Mutating a nanobody against a DUF1904 protein

The surface covered by this nanobody was mostly helical, with exposed hydrophobic side chains among charged ones, and it extended to a neighbouring loop, part of a strand and the C-terminal tail. It belonged to a DUF1904 domain-containing protein from Rhodobacterales. Nothing here was measured: the complexes were modelled, and every effect on binding was estimated from those models.

Target sequence: MYGKILNLKFSNMEEAQLAASFFSENIGLKIAEFKIIGFNVFIGQKGDLNVSIKFENVPAIKNFETKYPEIIKGLRKSLVFKETVFLGVCAYTFEKEAAVTEN

Starting nanobody: QVQLQESGGGLVQAGGSLRLSCAASGSVSGIKLMGWYRQAPGKEREFVATITSGGTPAYADSVKGRFTISRDNAKNTVYLQMNSLKPEDTAVYYCAVLVQSSGPPRRFRLYWGQGTQVTVSS

The predicted pose of the binder on its target:
Amino acid sequence: MYGKILNLKFSNMEEAQLAASFFSENIGLKIAEFKIIGFNVFIGQKGDLNVSIKFENVPAIKNFETKYPEIIKGLRKSLVFKETVFLGVCAYTFEKEAAVTEN
Amino acid sequence: QVQLQESGGGLVQAGGSLRLSCAASGSVSGIKLMGWYRQAPGKEREFVATITSGGTPAYADSVKGRFTISRDNAKNTVYLQMNSLKPEDTAVYYCAVLVQSSGPPRRFRLYWGQGTQVTVSS
């Protein structure tokens, strides 16, 4: 399991919220296409945004990396922000199931 | 939970046409995207076509001009019209539906059909 973590700094919360919607549409709607196995968007109170993306294997993250420059370029056409990127291997994981069984 | 029922697969000669259908049932509110993926034996599943709830389609380069995706929002059904079929289009075709739940947080849930076989003979 591999992860890409984006930390973005905007001038205010409203810009961070716009960017969150942008990532939902340009990454979130493409979860199946990119073979993404985890996707979370966190909005900070000071115009910070964290986007956490998990990939099952190296081919999936490499394919995403070929598409990411075009995605982020689209955001930079509308908003000014500082970006830092982390790439890594998931060493430990826990996710509580959101769907509770019926019956 | 969303259940998906594909239909319309089968055997067809090269140059022929097929129309796939996929009906979504159950908890269908919040469907954001419906689409088709395919998997040939020994290959990874690949993107074929998707359509947003607003009607915007997207296609893989290998099918552009030959395949047309459409949807009926009232029936929660997606269609794939496949024309000018080639032997390399032979695969199991999977319906996929992406649902966004109400938040917070809003969650994406991806649902897959059981697949329908498409076989294109030369």

Residues are numbered sequentially along each chain, with no antibody scheme. At the start, binder K32 in CDR1 and L98 in CDR3 rested on target L29, while binder F108 lay across target G28, I31 and F39. Binder Y37, L110 and W112 gathered around target A32. From the framework, E44 formed a salt bridge and R45 a backbone hydrogen bond with target K35. Each variant was made from the best design up to that point, the baseline, and compared with it. All mutations were in the binder.

The first variant combined L33I, L98V, R109M and L110W. L33 had grazed target L29 and L98 had rested on it, while R109 had brushed target A99 and L110 had sat against target A32. The variant came out behind in the prediction, with no reliable placement on the target. A shorter side chain at 98 or a bulkier one at 110 may have spoiled the hydrophobic fit.

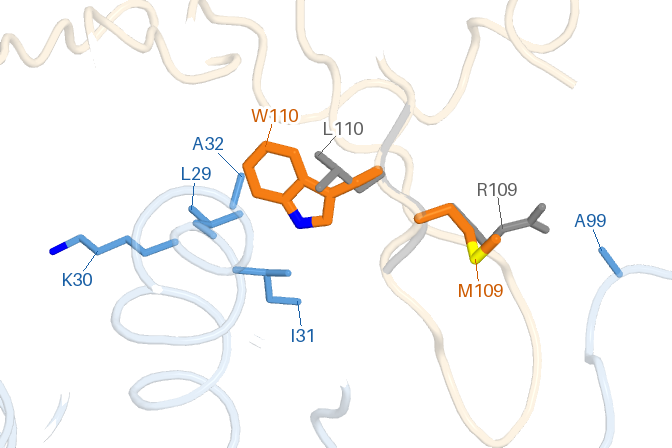
R109M and L110W laid onto the baseline pose near target L29, I31, A32 and A99, with old side chains gray, new ones orange and target residues blue. Here and below, any dashes link polar atoms that lie close in one sampled model; the description keeps to bonds found in a majority of the models.

Next, F108Y and R109K changed the ring lying over target G28, I31 and F39 and the arginine beside target A99. Predicted binding was essentially unchanged, and the baseline stayed. Y108 kept the ring's contacts and added hydrogen bonds to target S24, including its backbone, while K109 grazed target V100. The new bonds may only have repaid the cost of taking a hydroxyl out of water.

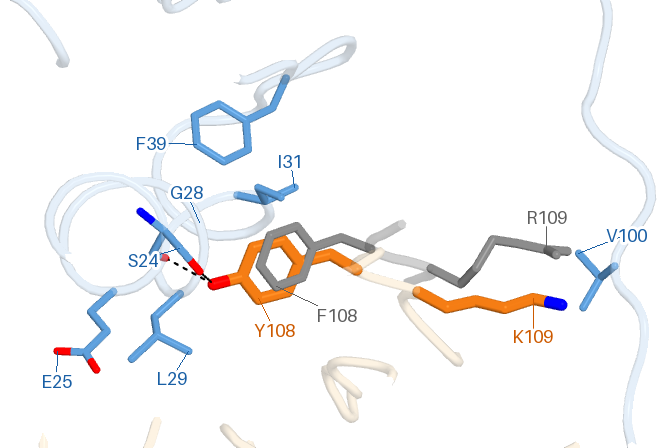
F108Y and R109K with target S24, G28, I31, F39 and V100.

L98F, R107T, F108N and L110R all fell in CDR3. R107 had no stable partner, but L98 had touched target L29, F108 the patch around target G28, and L110 target A32. The result was a predicted loss, and the binding position became uncertain. Putting polar or charged groups in place of two hydrophobic contacts was a plausible cause.

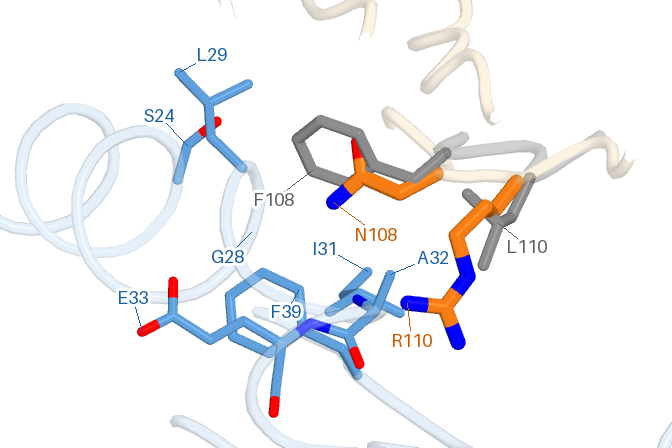
F108N and L110R laid onto the baseline pose beside target G28, I31, A32 and F39.

Another variant brought together S29F, K32R, L98I and R109W. Binder S29 had made no lasting contact, K32 and L98 had both leaned on target L29, and R109 had just reached target A99. This set came out ahead in the prediction and became the baseline. R32 stayed on target L29 and formed a salt bridge with target E25, I98 touched both target L29 and I31, and W109 lay against target E102. Binder F29 found no steady partner, and F108 lost its contact with target I31. Arginine's longer reach and isoleucine's different branching may have suited the helix, although no mutation could be credited alone.

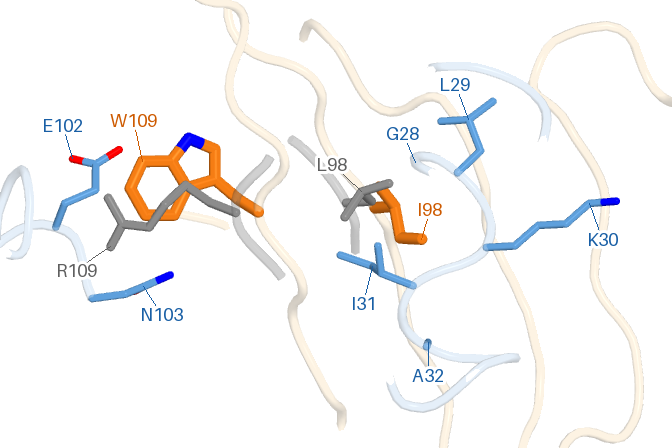
R109W and L98I with target L29, I31, E102 and N103.

On that background, L110W and Y111S replaced the leucine against target A32 and a tyrosine that skimmed target N103. The pair was expected to hurt badly, and no dependable complex emerged. Both variants carrying W110 had now fallen behind, suggesting too little room for an indole where binder Y37 and W112 already surrounded the target's alanine.

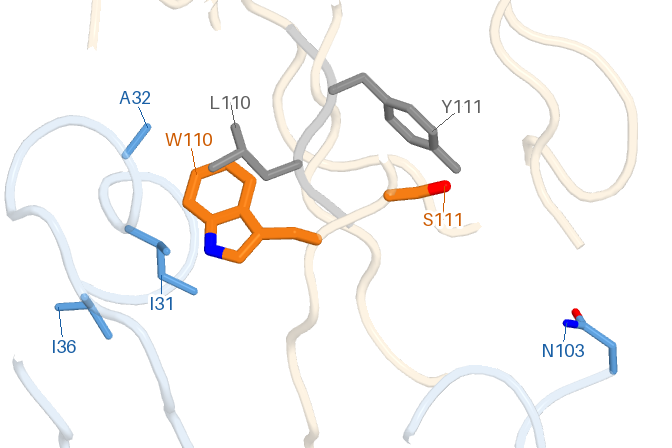
L110W and Y111S with target I31, A32, I36 and N103.

L33F and Y111D altered two light contacts, those of L33 with target L29 and Y111 with target N103. A large predicted loss followed, leaving the nanobody without a convincing position. Such faint original contacts did not explain a drop of this size.

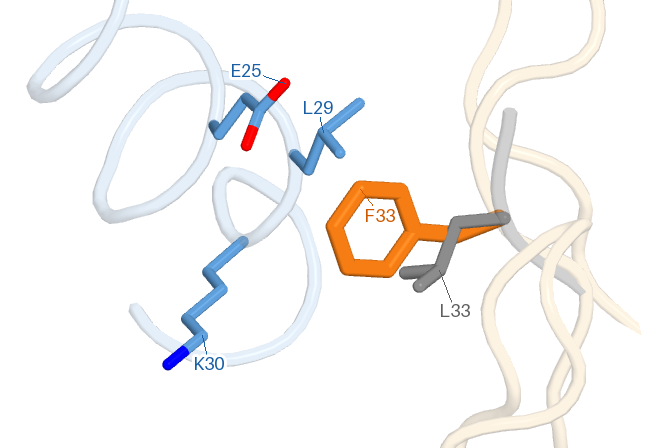
L33F laid onto the baseline pose near target E25, L29 and K30.

The next variant carried R32N, R107N, F108D and Y111L. In the baseline, R32 paired with target E25, R107 rested on target A98, F108 covered target S24, G28, L29 and F39, and Y111 grazed target N103. The variant finished far behind in the prediction and could not be placed reliably. Aspartate was probably a poor match for the largely nonpolar patch under F108, and removing two arginines near acidic parts of the target may have added to the cost.

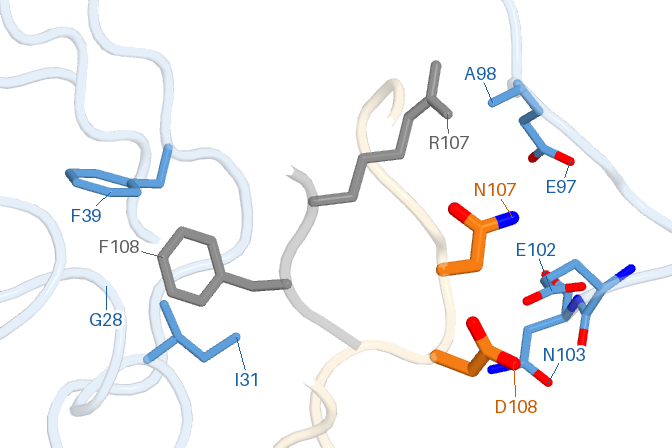
F108D and R107N laid onto the baseline pose near target G28, F39, E97, A98 and E102.

R32H, F108N, W109Y and Y111L again changed the partners of target E25, the G28 patch and N103, along with the tryptophan on target E102. These, too, were expected to hurt severely. No trustworthy contacts could be read, but histidine is shorter than arginine and mostly uncharged, and asparagine offers little nonpolar surface, so both could have loosened the hold on the helix.

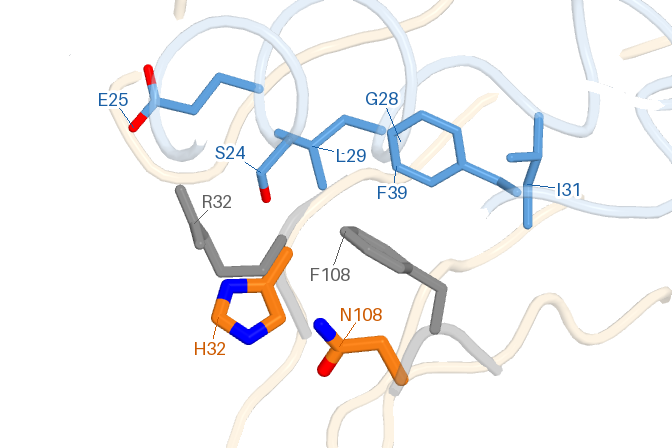
F108N and R32H laid onto the baseline pose beside target E25, G28, L29 and F39.

F108L and W109R put a smaller hydrophobic residue over target G28 and F39 and restored the original arginine where tryptophan had met target E102. The predicted loss was large, and the model settled on no clear arrangement. Since R109 had been compatible with the starting complex, suspicion fell more on the branched leucine, though the two were not separated.

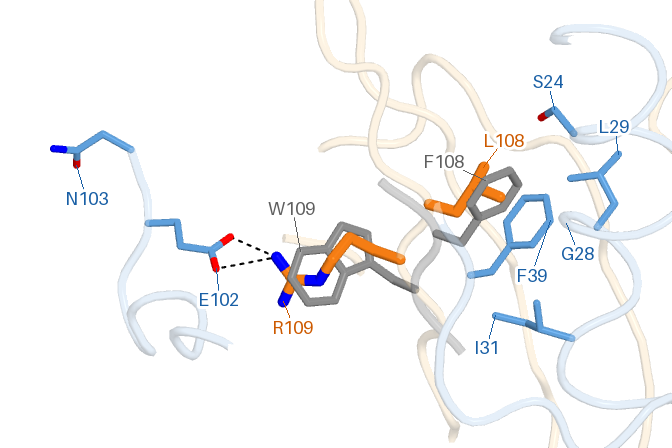
F108L and W109R with target S24, G28, L29, F39 and E102.

Then came L33F, F108I, L110K and Y111H. F108 and L110 had covered the helix at target G28 and A32, while L33 and Y111 had only brushed target L29 and N103, respectively. The prediction put this variant far behind, with its docking unresolved. A branched residue at 108 and a charge at 110 may each have fitted poorly against the nonpolar face of the helix.

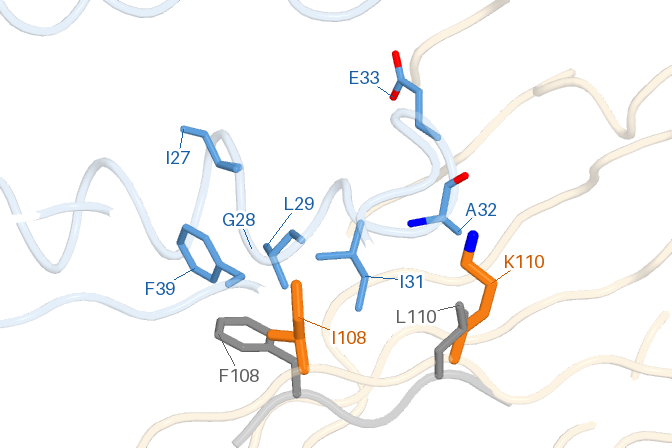
F108I and L110K laid onto the baseline pose near target G28, I31, A32 and F39.

R32Y and W109L exchanged the arginine on target E25 and L29 and the tryptophan on target E102. Together they produced a heavy predicted loss and no credible binding geometry. Tyrosine could not supply arginine's charge, and leucine offered less surface than tryptophan; either might have mattered.

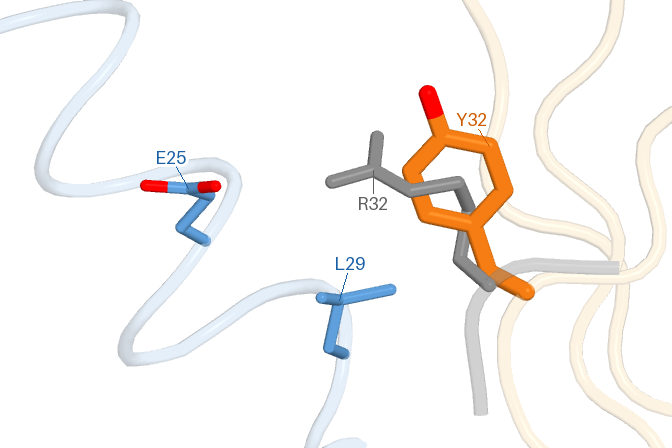
R32Y with target E25 and L29.

I98D and Q100D introduced two aspartates where I98 had nestled against target L29 and I31 and Q100 had hydrogen-bonded to target S24. They were expected to hurt greatly, and the modelled complex was unreliable. Burying a carboxylate against hydrophobic side chains was the likeliest penalty, and the shorter residue at 100 may also have missed the serine.

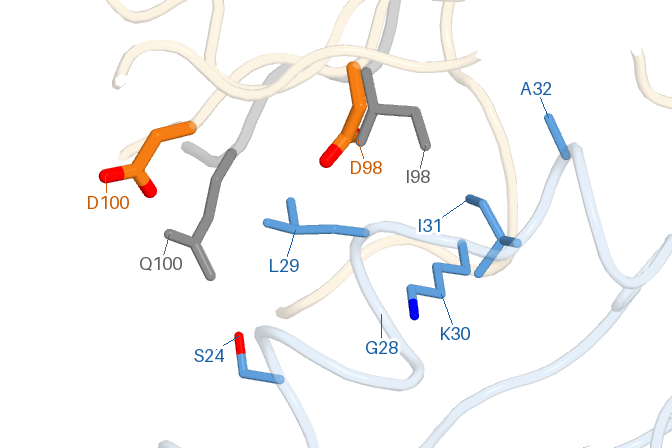
I98D and Q100D laid onto the baseline pose near target S24, L29 and I31.

A58E in CDR2 and G103R in CDR3 changed two residues with no consistent target contact. The pair gave a predicted gain and was carried forward. E58 formed a salt bridge with target K30, despite lying near the like charge of target E33, while R103 had no stable partner. Binder R45 gained a hydrogen bond to the backbone of target A32, and binder R32 lost its salt bridge with target E25. The new charge pair was the most visible explanation, but a contribution from R103 could not be excluded.

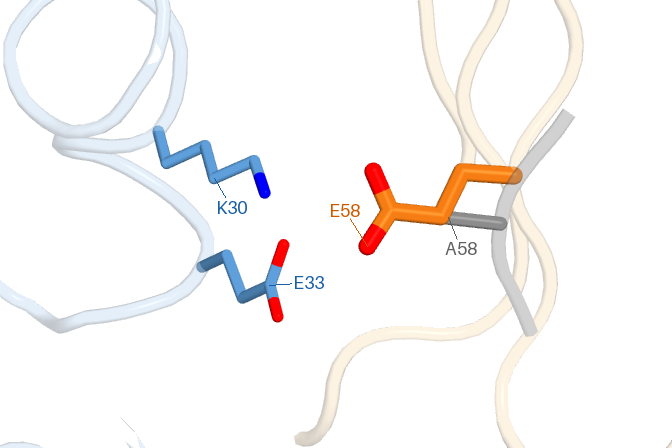
A58E with target K30 and E33.

S101G and S102F replaced adjacent CDR3 serines, neither of which had engaged the target steadily. These mutations were expected to help, and both joined the baseline. F102 only grazed target N103, but the salt bridge between binder R32 and target E25 returned. With so little new contact at the mutated sites, the effect may have been indirect, perhaps through the backbone freedom of glycine.

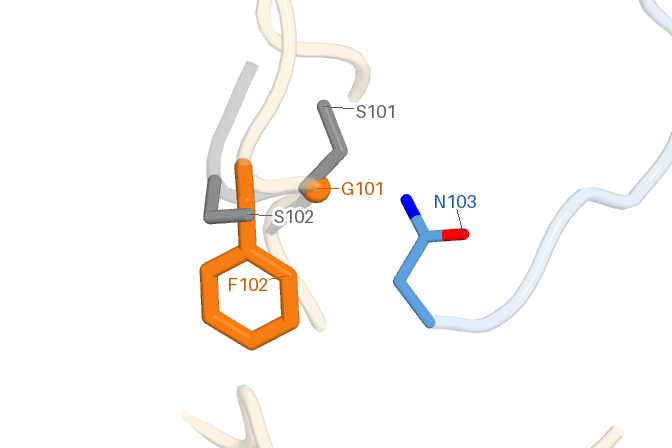
S102F and S101G with target N103.

F108M and Y111F changed the ring now lying on target S24, G28 and F39 and a tyrosine that no longer had a regular partner. This variant came out behind in the prediction. M108 touched target G28, L29 and F39, and both F111 and binder W109 met target V100. The extra contact with the tail apparently did not offset whatever was lost with the ring at 108 or the hydroxyl at 111.

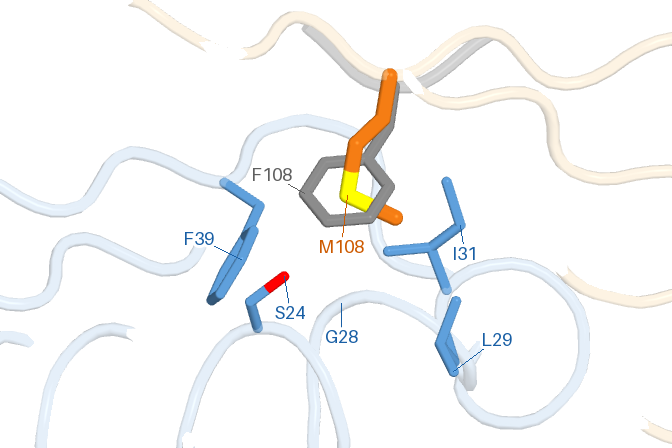
F108M with target S24, G28, L29, I31 and F39.

F108M was then paired with G30N, replacing the same ring along with a CDR1 glycine that had no steady contact. The prediction was about level, so neither was kept. M108 lay on target S24 and G28, N30 remained unengaged, and binder W109 regained contact with target E102. Flexible, unbranched methionine thus seemed tolerable at 108, which pointed tentatively to Y111F in the previous loss.

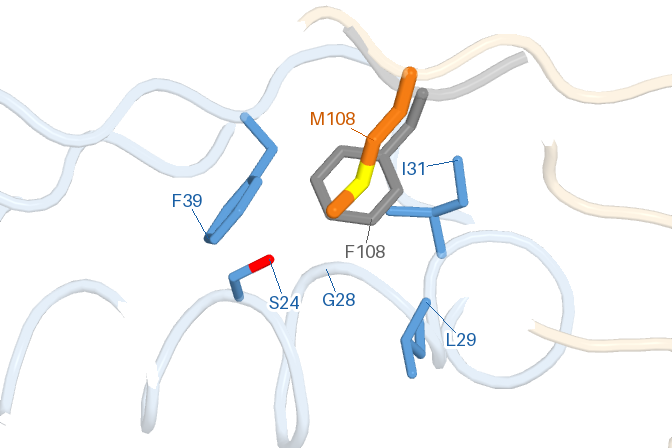
F108M beside target S24, G28, I31 and F39.

S27N and R107I altered a CDR1 serine without a stable partner and the arginine resting on target A98. The outcome was a large predicted loss. N27 brushed target N103, and I107 scarcely reached target E102. A long, positive side chain may have suited the acidic tail better than isoleucine, although these small contact changes did not fully account for the drop.

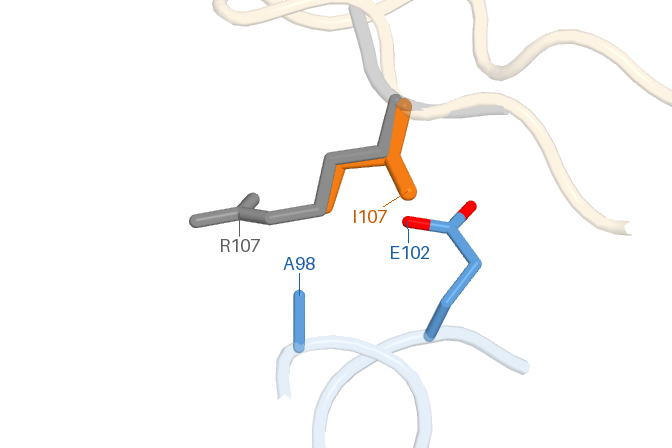
R107I with target A98 and E102.

G55L and F102S replaced a CDR2 glycine with no lasting contact and the phenylalanine that skimmed target N103. Predicted binding hardly moved, and the baseline was retained. Neither new residue engaged the target consistently. The ring at 102 therefore looked dispensable, hinting that S101G mattered more in the earlier gain, unless G55L masked a loss.

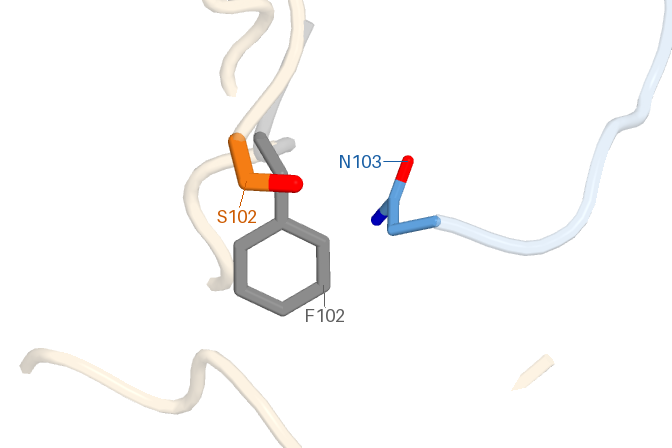
F102S with target N103.

The best design overall was the baseline reached with S101G and S102F, which also carried S29F, K32R, A58E, L98I, G103R and R109W. It came out far ahead of the starting nanobody in the prediction, with a confidently modelled interface.

Final nanobody: QVQLQESGGGLVQAGGSLRLSCAASGSVFGIRLMGWYRQAPGKEREFVATITSGGTPEYADSVKGRFTISRDNAKNTVYLQMNSLKPEDTAVYYCAVIVQGFRPPRRFWLYWGQGTQVTVSS

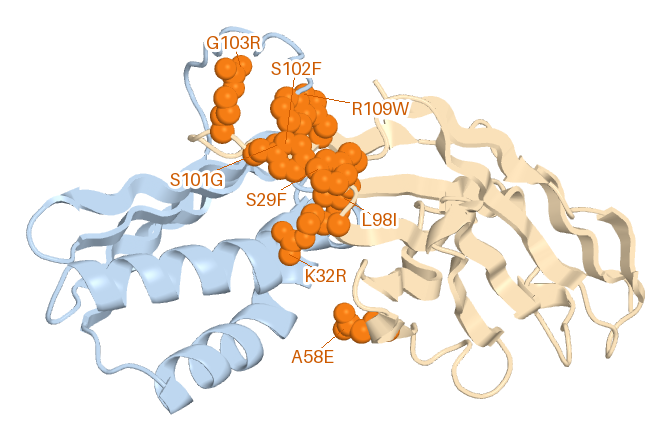
The whole final complex, with the target pale blue, the binder pale orange and the side chains that differ from the start as orange spheres.

Taken together, the predictions favored a close hydrophobic fit along the target helix. Binder L33 and I98 covered target L29, binder I98 and L110 met target I31, and binder Y37, L110 and W112 enclosed target A32. Binder position 108 suited an aromatic ring, probably because target G28 leaves room for a flat group to lie against the helix. Phenylalanine and tyrosine both served, and methionine was tolerated in one pairing.

Around that core, the favored design offered complementary polar groups: binder R32 for target E25, E58 for target K30, E44 and R45 for target K35, and Q100 for target S24. It also kept R107 against the target's tail and glycine at binder position 101. The predictions disfavored variants with short polar or branched aliphatic residues at 108, tryptophan or a positive charge at 110, aspartates at 98 and 100, or replacements of binder R32, L33, R107 or Y111. Because every variant carried several mutations, these preferences were inferred from combinations and remained less certain for any single position.